# Reading a nanobody interface, side chain by side chain

Our starting design is a nanobody whose three binding loops, the CDRs, lie against the strands and neighboring loops of a CNP1-like family protein from Tepidimonas.

Target: MPFVVSVNSQLRFGVDPASVTLGPDGVIRYVIVAQSASGALNAWYEGLRCTTAQVKTYAHWNPGPPGEWRPNPGAEWRNLGGEFASRPAVALARNGFCDGPTPNGRPADMLRALRVGKPER

Starting design: QVQLQESGGGLVQPGGSLRLSCAASGRTSNILSMSWFRQAPGKEREFVAVAFRFETLTFYADSVQGRFTVSRDDAKNTVYLQMNSLKPEDTAVYYCAISRPRGDDDLAKYWGQGTQVTVSA

Predicted starting complex, target first:
């Protein structure tokens, strides 16, 4: 499912709608993908905490060898408003996944809210 | 917790085509992606293709780009590898693999038992 991160981005972002879960720990987990105009593909497995406005990248997939998901052990939670914030995570939080400090209902509600936003160009 | 069963391997002449299948059963939620790997005699296992679950986003190793296509049947929890324009260097055991989260810090990787593809001149 495409979503807008930046109007001037050379990257197209999408979230895998089947990957979106809300855990008992209050963390929204999902797979996002970014595709360049040349077709290069990157993917991330992330967790988003609406209550603290933080994001954590659990794993990354990139197109280079060996073509595998790489876990990110010891990764730290990063503030959505910080200098090093994940721009895709900010877009997801603002446009569907969070209702202020609270997860926006169930994953189906989050995805529905995201769909009513503008699609990625 | 996830069982993978490959099928569809066999003997084929150069320039021929073959379609591999990988059926996933058991706990199939939270799968990050499904991938194909191959191992030729005397060589290391190498990446062939990846399909992100429930998305049409795919990526291929350079050696198979344009000849191989990965696709999905979500109703059957099955991923396919259509192999066209086969060459003797495509001869290998082909493996299906998935990655799942294991806590926040690690990934569990599951492999099928493999299916033999032989391209004989």
């Amino acid at each position: 499912m495409p979503f807008v991160v930046s109007v001037n981005s050379q990257l197209r972002f999408g979230v895998d709608p089947a990957s979106v879960t809300l855990g008992p720990d209050g963390v929204i987990r999902y797979v996002i993908v970014a595709q360049s105009a040349s077709g290069a593909l990157n993917a991330w497995y992330e967790g988003l905490r609406c209550t603290t406005a933080q994001v954590k990248t659990y794993a990354h997939w990139n197109p280079g060898p060996p073509g595998e998901w790489r876990p990110n052990p010891g990764a730290e939670w990063r503030n959505l408003g910080g200098e090093f914030a994940s721009r895709p995570a900010v877009a997801l939080a603002r446009n569907g996944f969070c209702d202020g400090p609270t997860p926006n209902g169930r994953p189906a509600d989050m995805l529905r809210a995201l769909r009513v936003g503008k699609p990625e160009r | 917790q996830v069982q993978l069963q490959e099928s569809g391997g066999g003997l084929v002449q150069p320039g021929g085509s073959l379609r591999l299948s990988c059926a996933a059963s058991g706990r199939t939620s939270n799968i990050l992606s499904m991938s194909w790997f191959r191992q030729a005699p005397g060589k290391e296992r190498e990446f062939v293709a990846v399909a992100f679950r429930f998305e049409t986003l795919t990526f291929y190793a350079d050696s198979v780009q344009g000849r191989f296509t990965v696709s999905r049947d979500d109703a059957k929890n099955t991923v396919y590898l259509q192999m066209n324009s086969l060459k003797p260097e495509d001869t290998a055991v082909y493996y299906c693999a998935i990655s799942r989260p294991r806590g926040d810090d690690d990934l569990a990787k599951y492999w099928g038992q493999g299916t033999q593809v032989t391209v004989s001149a």

Every structure here is modeled, and every verdict on binding is a prediction rather than a measurement. Numbering runs sequentially along each chain, without an antibody scheme.

The binder's Leu32, Ser33, Phe52, Ser99 and Leu107 gather around target Trp69, while its Phe47, Val50, Phe52 and Phe59 meet target Trp61. Binder Asp104 and Lys109 form salt bridges with target Arg29 and Glu68, respectively. Each variant alters the baseline, meaning the best binder so far, and is compared with it.

## 1. Leu32Met/Ser99Gly

Would Leu32Met/Ser99Gly make a stronger or a weaker binder? Much weaker, the prediction says. Both original residues touch target Trp69, and the leucine also meets target Tyr45. The variant cannot be placed reliably; added flexibility may hurt, but neither substitution is tested alone.

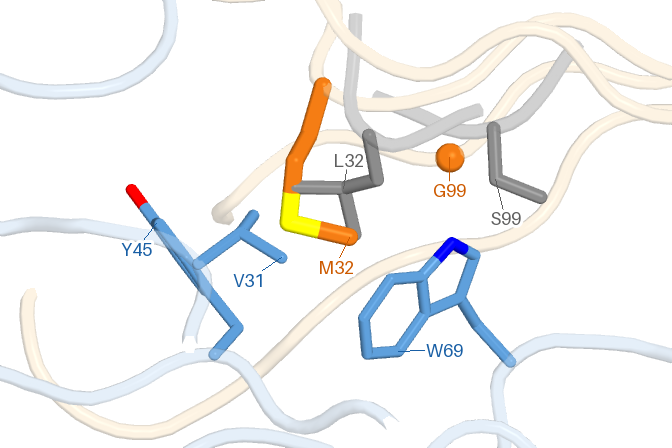
Leu32Met/Ser99Gly beside target Val31, Tyr45 and Trp69, with old side chains gray, new ones orange and target residues blue. Dashes in these pictures mark polar contacts in a single prediction; the discussion ignores those that don't recur across predictions.

## 2. Val50Ala/Asp104Asn

How would binding shift with Val50Ala/Asp104Asn? It is expected to weaken. The new contacts are uncertain, but alanine offers target Trp61 less surface than valine, and asparagine lacks the charge that pairs with target Arg29. Either could matter.

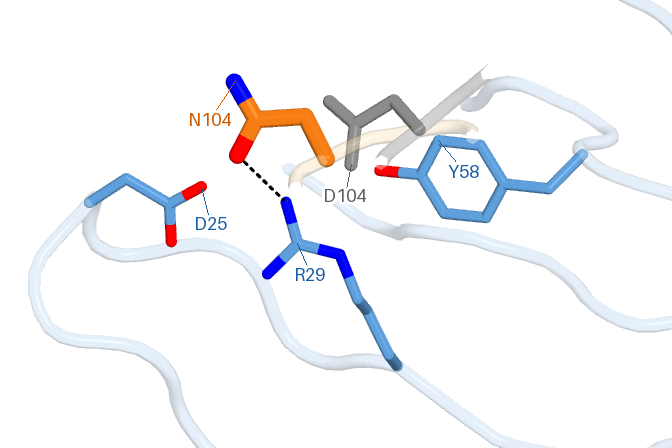
Asp104Asn near target Asp25, Arg29 and Tyr58.

## 3. Leu57Phe/Ser99Ala/Arg102Pro

Can you tell me whether Leu57Phe/Ser99Ala/Arg102Pro improves affinity? No, predicted affinity drops sharply. In the baseline, Leu57 rests against target Val33, Gln35 and Leu41, Ser99 meets target Trp69, and Arg102 has no lasting partner. Without a dependable structure, contacts cannot identify the cause.

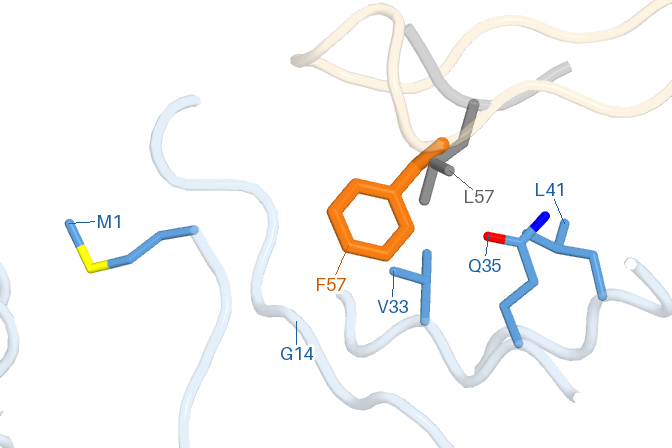
Leu57Phe near target Val33, Gln35 and Leu41.

## 4. Ser33His

Would Ser33His be a stronger or a weaker candidate? Far weaker, by prediction. This CDR1 serine both hydrogen-bonds to target Trp69 and nestles against it. The variant's placement is unresolved, but a ring plausibly crowds a spot suited to a small hydroxyl.

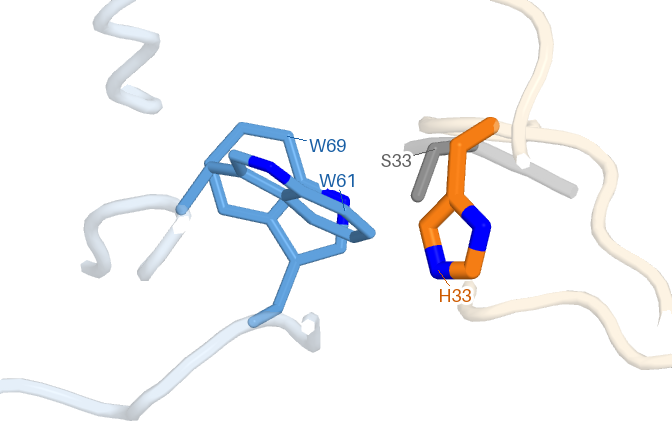
Ser33His beside target Trp61 and Trp69.

## 5. Ser33Tyr

How would binding shift with Ser33Tyr? It is predicted to weaken greatly, again with no trustworthy arrangement. Tyrosine retains a hydroxyl but holds it much farther from the backbone. Together with histidine, it suggests that space beside target Trp69 is tight here.

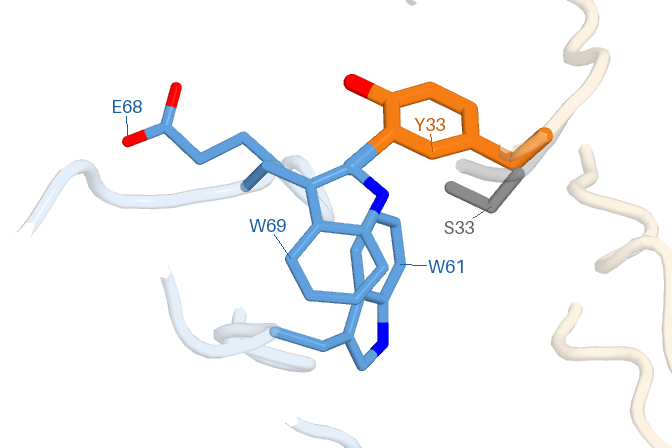
Ser33Tyr beside target Trp61, Glu68 and Trp69.

## 6. Phe52Gly/Arg53Tyr

Does Phe52Gly/Arg53Tyr improve affinity? No, computed affinity falls steeply. In CDR2, Phe52 spans target Leu41, Ala43, Trp61 and Trp69, whereas Arg53 only grazes target Asp16. Removing that central ring is the likelier cause, though the variant's contacts are unknown.

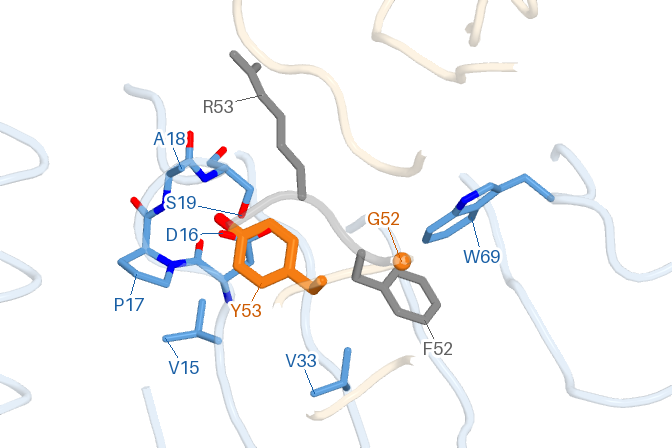
Phe52Gly/Arg53Tyr overlaid on the baseline pose, near target Asp16, Val33 and Trp69.

## 7. Leu32Tyr/Glu55Pro

Is Leu32Tyr/Glu55Pro stronger or weaker? Much weaker, as modeled. No clear pose emerges. Tyrosine may overfill leucine's place against target Tyr45 and Trp69, while proline cannot reproduce glutamate's hydrogen bond to the backbone of target Met1.

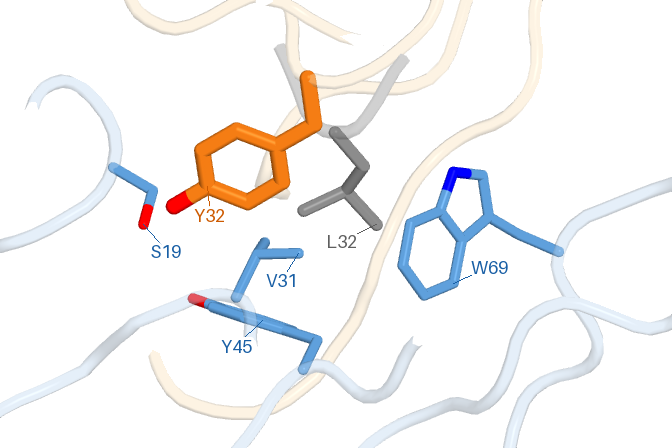
Leu32Tyr near target Val31, Tyr45 and Trp69.

## 8. Phe59Ile/Ser99Ala/Asp105Glu

What happens to binding with Phe59Ile/Ser99Ala/Asp105Glu? It is expected to weaken severely. The baseline's Phe59 lies against target Trp61 and Pro63, its Ser99 touches target Trp69, and its Asp105 brushes the target loop around Pro73. Losing the flat aromatic face may hurt, but the variant's geometry is unsettled.

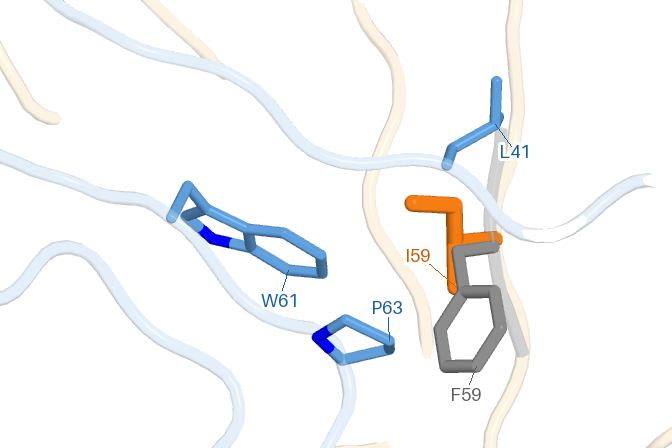
Phe59Ile beside target Leu41, Trp61 and Pro63.

## 9. Arg53Val/Leu57Ile/Leu107Phe

Would you say Arg53Val/Leu57Ile/Leu107Phe improves affinity? No, predicted affinity drops. The arginine hardly engages, but binder Leu57 covers the patch around target Val33, and binder Leu107 meets target Ala59, Trp69 and Pro71. Reshaping either leucine could disturb the fit; no reliable structure shows how.

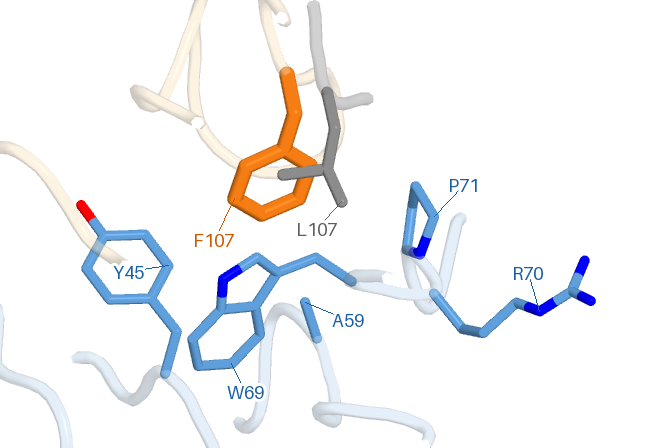
Leu107Phe near target Ala59, Trp69 and Pro71.

## 10. Glu55Asn

Would Glu55Asn bind more strongly or more weakly? More weakly, the calculation suggests. Asparagine is shorter and neutral, so this CDR2 position may lose its hydrogen bond to the backbone of target Met1, although the new arrangement is uncertain.

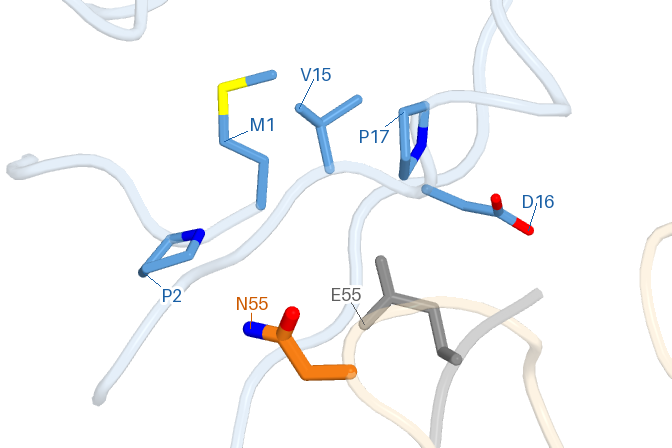
Glu55Asn near target Met1, Pro2 and Asp16.

## 11. Leu57Phe

How would binding shift with Leu57Phe alone? It is predicted to strengthen. The CDR2 ring keeps leucine's contacts with target Val33, Gln35 and Leu41 and extends to Arg12, Phe13 and Gly14. Binder Thr56 and Thr58 gain hydrogen bonds to target Arg12 and Gln35, respectively.

A broader side chain apparently seats this loop better across the target's strands, which points to the accompanying substitutions as variant 3's problem. This becomes the baseline.

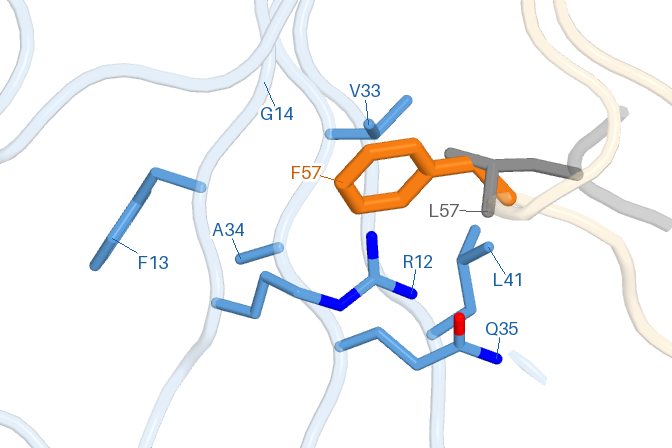
Leu57Phe among target Arg12, Phe13, Gly14, Val33, Gln35 and Leu41.

## 12. Thr56Ser/Asp104Gln

Does Thr56Ser/Asp104Gln improve affinity? No, modeled affinity falls. Serine loses threonine's hydrogen bonds to target Arg12. In CDR3, glutamine trades the salt bridge with target Arg29 and contact with Tyr58 for a hydrogen bond to target Asp25. Either loss could contribute.

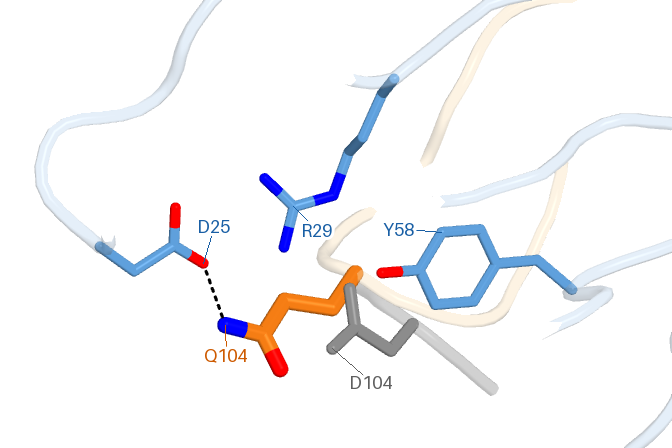
Asp104Gln near target Asp25, Arg29 and Tyr58.

## 13. Asp104Gln/Lys109Arg

Is Asp104Gln/Lys109Arg a stronger or a weaker candidate? Weaker, by prediction. Arginine preserves lysine's salt bridge to target Glu68, whereas glutamine touches target Arg29 without pairing charges. Every variant that neutralizes binder Asp104 fares worse, suggesting its charge matters, though none isolates it.

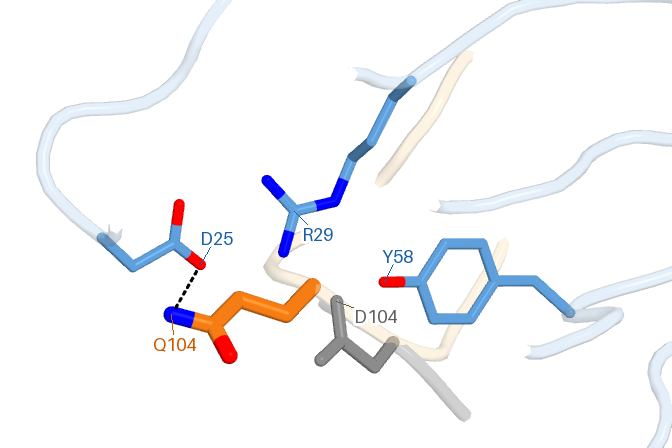
Asp104Gln beside target Asp25, Arg29 and Tyr58.

## 14. Phe59Asp/Ser99Ala

How would binding respond to Phe59Asp/Ser99Ala? It is expected to weaken greatly. Aspartate keeps contact with target Leu41 but loses Trp61 and Pro63, while alanine still touches target Trp69. Putting a short, charged group on a hydrophobic patch is a plausible cause, though alanine may share the blame.

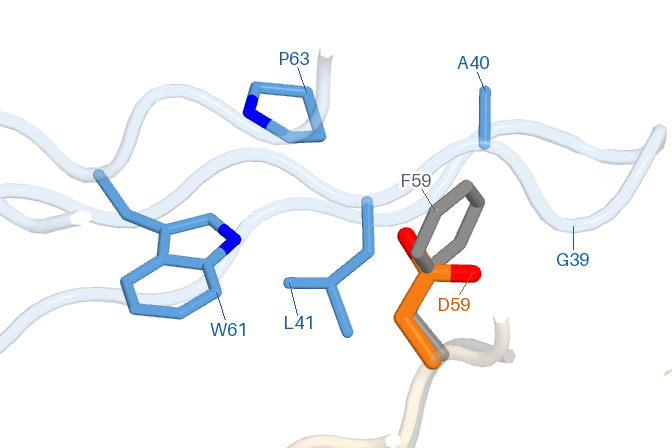
Phe59Asp near target Leu41, Trp61 and Pro63.

## 15. Phe52Met/Asp105Thr/Leu107Tyr

Can anyone tell me whether Phe52Met/Asp105Thr/Leu107Tyr improves affinity? No, computed affinity plunges. The baseline's Phe52 and Leu107 both touch target Trp69, and its Asp105 now hydrogen-bonds to the backbone of target Gly74. All are at risk, but the variant cannot be positioned well enough to say which gives way.

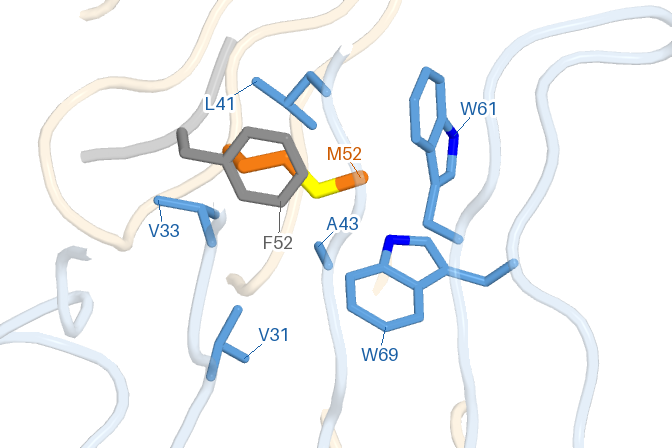
Phe52Met overlaid on the baseline pose, near target Val33, Trp61 and Trp69.

## 16. Phe54Tyr/Leu107Arg

Would Phe54Tyr/Leu107Arg be stronger or weaker? Far weaker, as modeled. Tyrosine adds a hydroxyl to a ring touching target Met1, and arginine brings charge to leucine's nonpolar site by target Ala59 and Trp69. Burying that charge could be costly, though no firm pose confirms it.

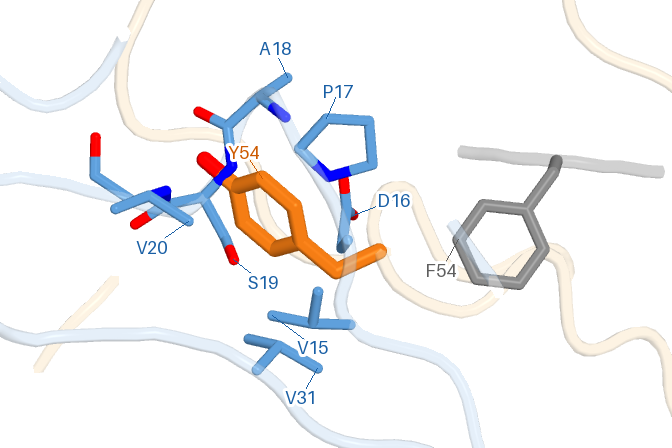
Phe54Tyr overlaid on the baseline pose, near target Asp16, Pro17 and Ala18.

## 17. Asn30Gly/Arg53Ser/Leu107Ile

How would binding shift with Asn30Gly/Arg53Ser/Leu107Ile? It is predicted to strengthen. Where asparagine merely skims target Thr21, glycine in CDR1 makes a backbone-to-backbone hydrogen bond with target Ala18. Serine exchanges arginine's contacts with target Asp16 and Ala18 for a hydrogen bond to the backbone of target Met1. Isoleucine keeps target Ala59 and Trp69 but releases Pro71.

The binder's framework Arg72 gains a salt bridge to target Asp16, although binder Asp74 brings a like charge nearby. Smaller side chains may let this edge settle closer, but no substitution earns sole credit. All three enter the baseline.

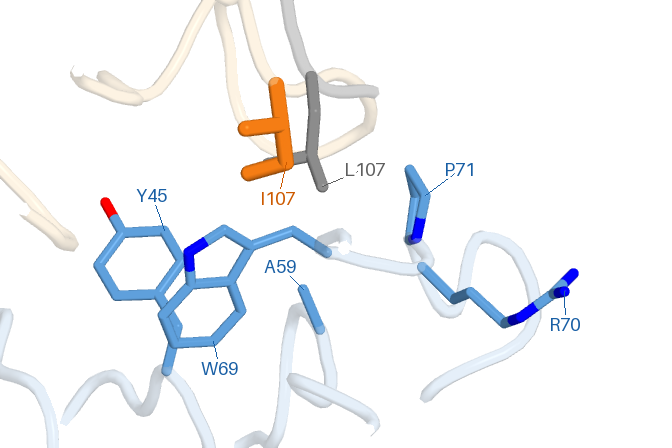
Leu107Ile beside target Ala59, Trp69 and Pro71.

## 18. Ser99Asp/Arg100Leu

Does Ser99Asp/Arg100Leu improve affinity? Yes, predicted affinity rises. In CDR3, aspartate rests against target Trp69, which serine by now scarcely reaches; neither arginine nor leucine engages the target steadily. Binder Phe47 and Phe59 gain contact with target Pro66, while binder Ser53 loses its hydrogen bond and Lys109 its salt bridge. These mixed changes do not clearly explain the gain. Both substitutions are kept.

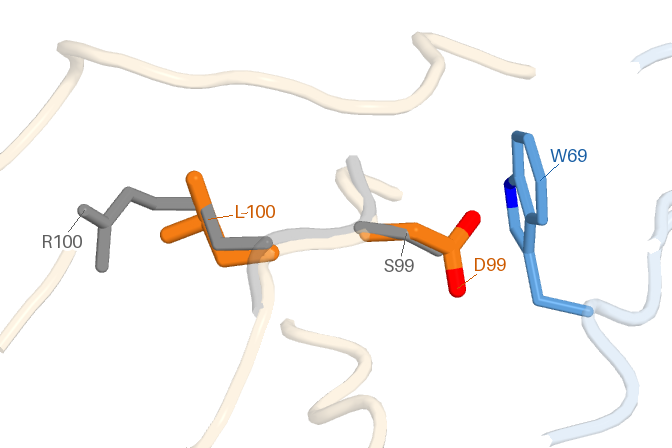
Ser99Asp/Arg100Leu beside target Trp69.

## What does this target want?

The best design carries Asn30Gly/Arg53Ser/Leu57Phe/Ser99Asp/Arg100Leu/Leu107Ile and is predicted to bind far better than the start.

Final design: QVQLQESGGGLVQPGGSLRLSCAASGRTSGILSMSWFRQAPGKEREFVAVAFSFETFTFYADSVQGRFTVSRDDAKNTVYLQMNSLKPEDTAVYYCAIDLPRGDDDIAKYWGQGTQVTVSA

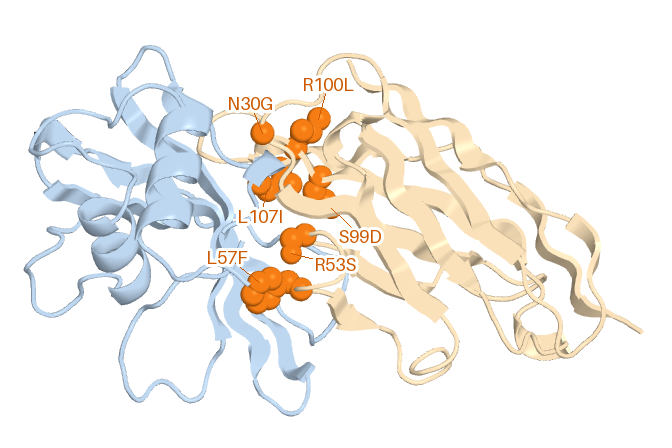
The final complex, with the target pale blue, the binder pale orange and side chains differing from the start as orange spheres.

The predictions favor hydrophobic cover over target Trp61, Trp69 and the adjoining strands. On the binder, that means phenylalanines at 52, 57 and 59, supported by framework Phe47, and aliphatic side chains at 32, 50 and 107. Of these, only Phe57 is shown to help by a lone substitution.

Around that core, they favor a small hydrogen-bonding serine at binder position 33 and a negative charge at 104 facing target Arg29. Small residues at binder positions 30 and 53, and the Asp99/Leu100 pair, are supported only in their tested combinations.

The predictions argue most directly against rings at binder position 33 and asparagine at 55. More tentatively, they favor designs that avoid removing the rings at 52 or 59, neutralizing 104, or putting aromatic bulk or charge at 107.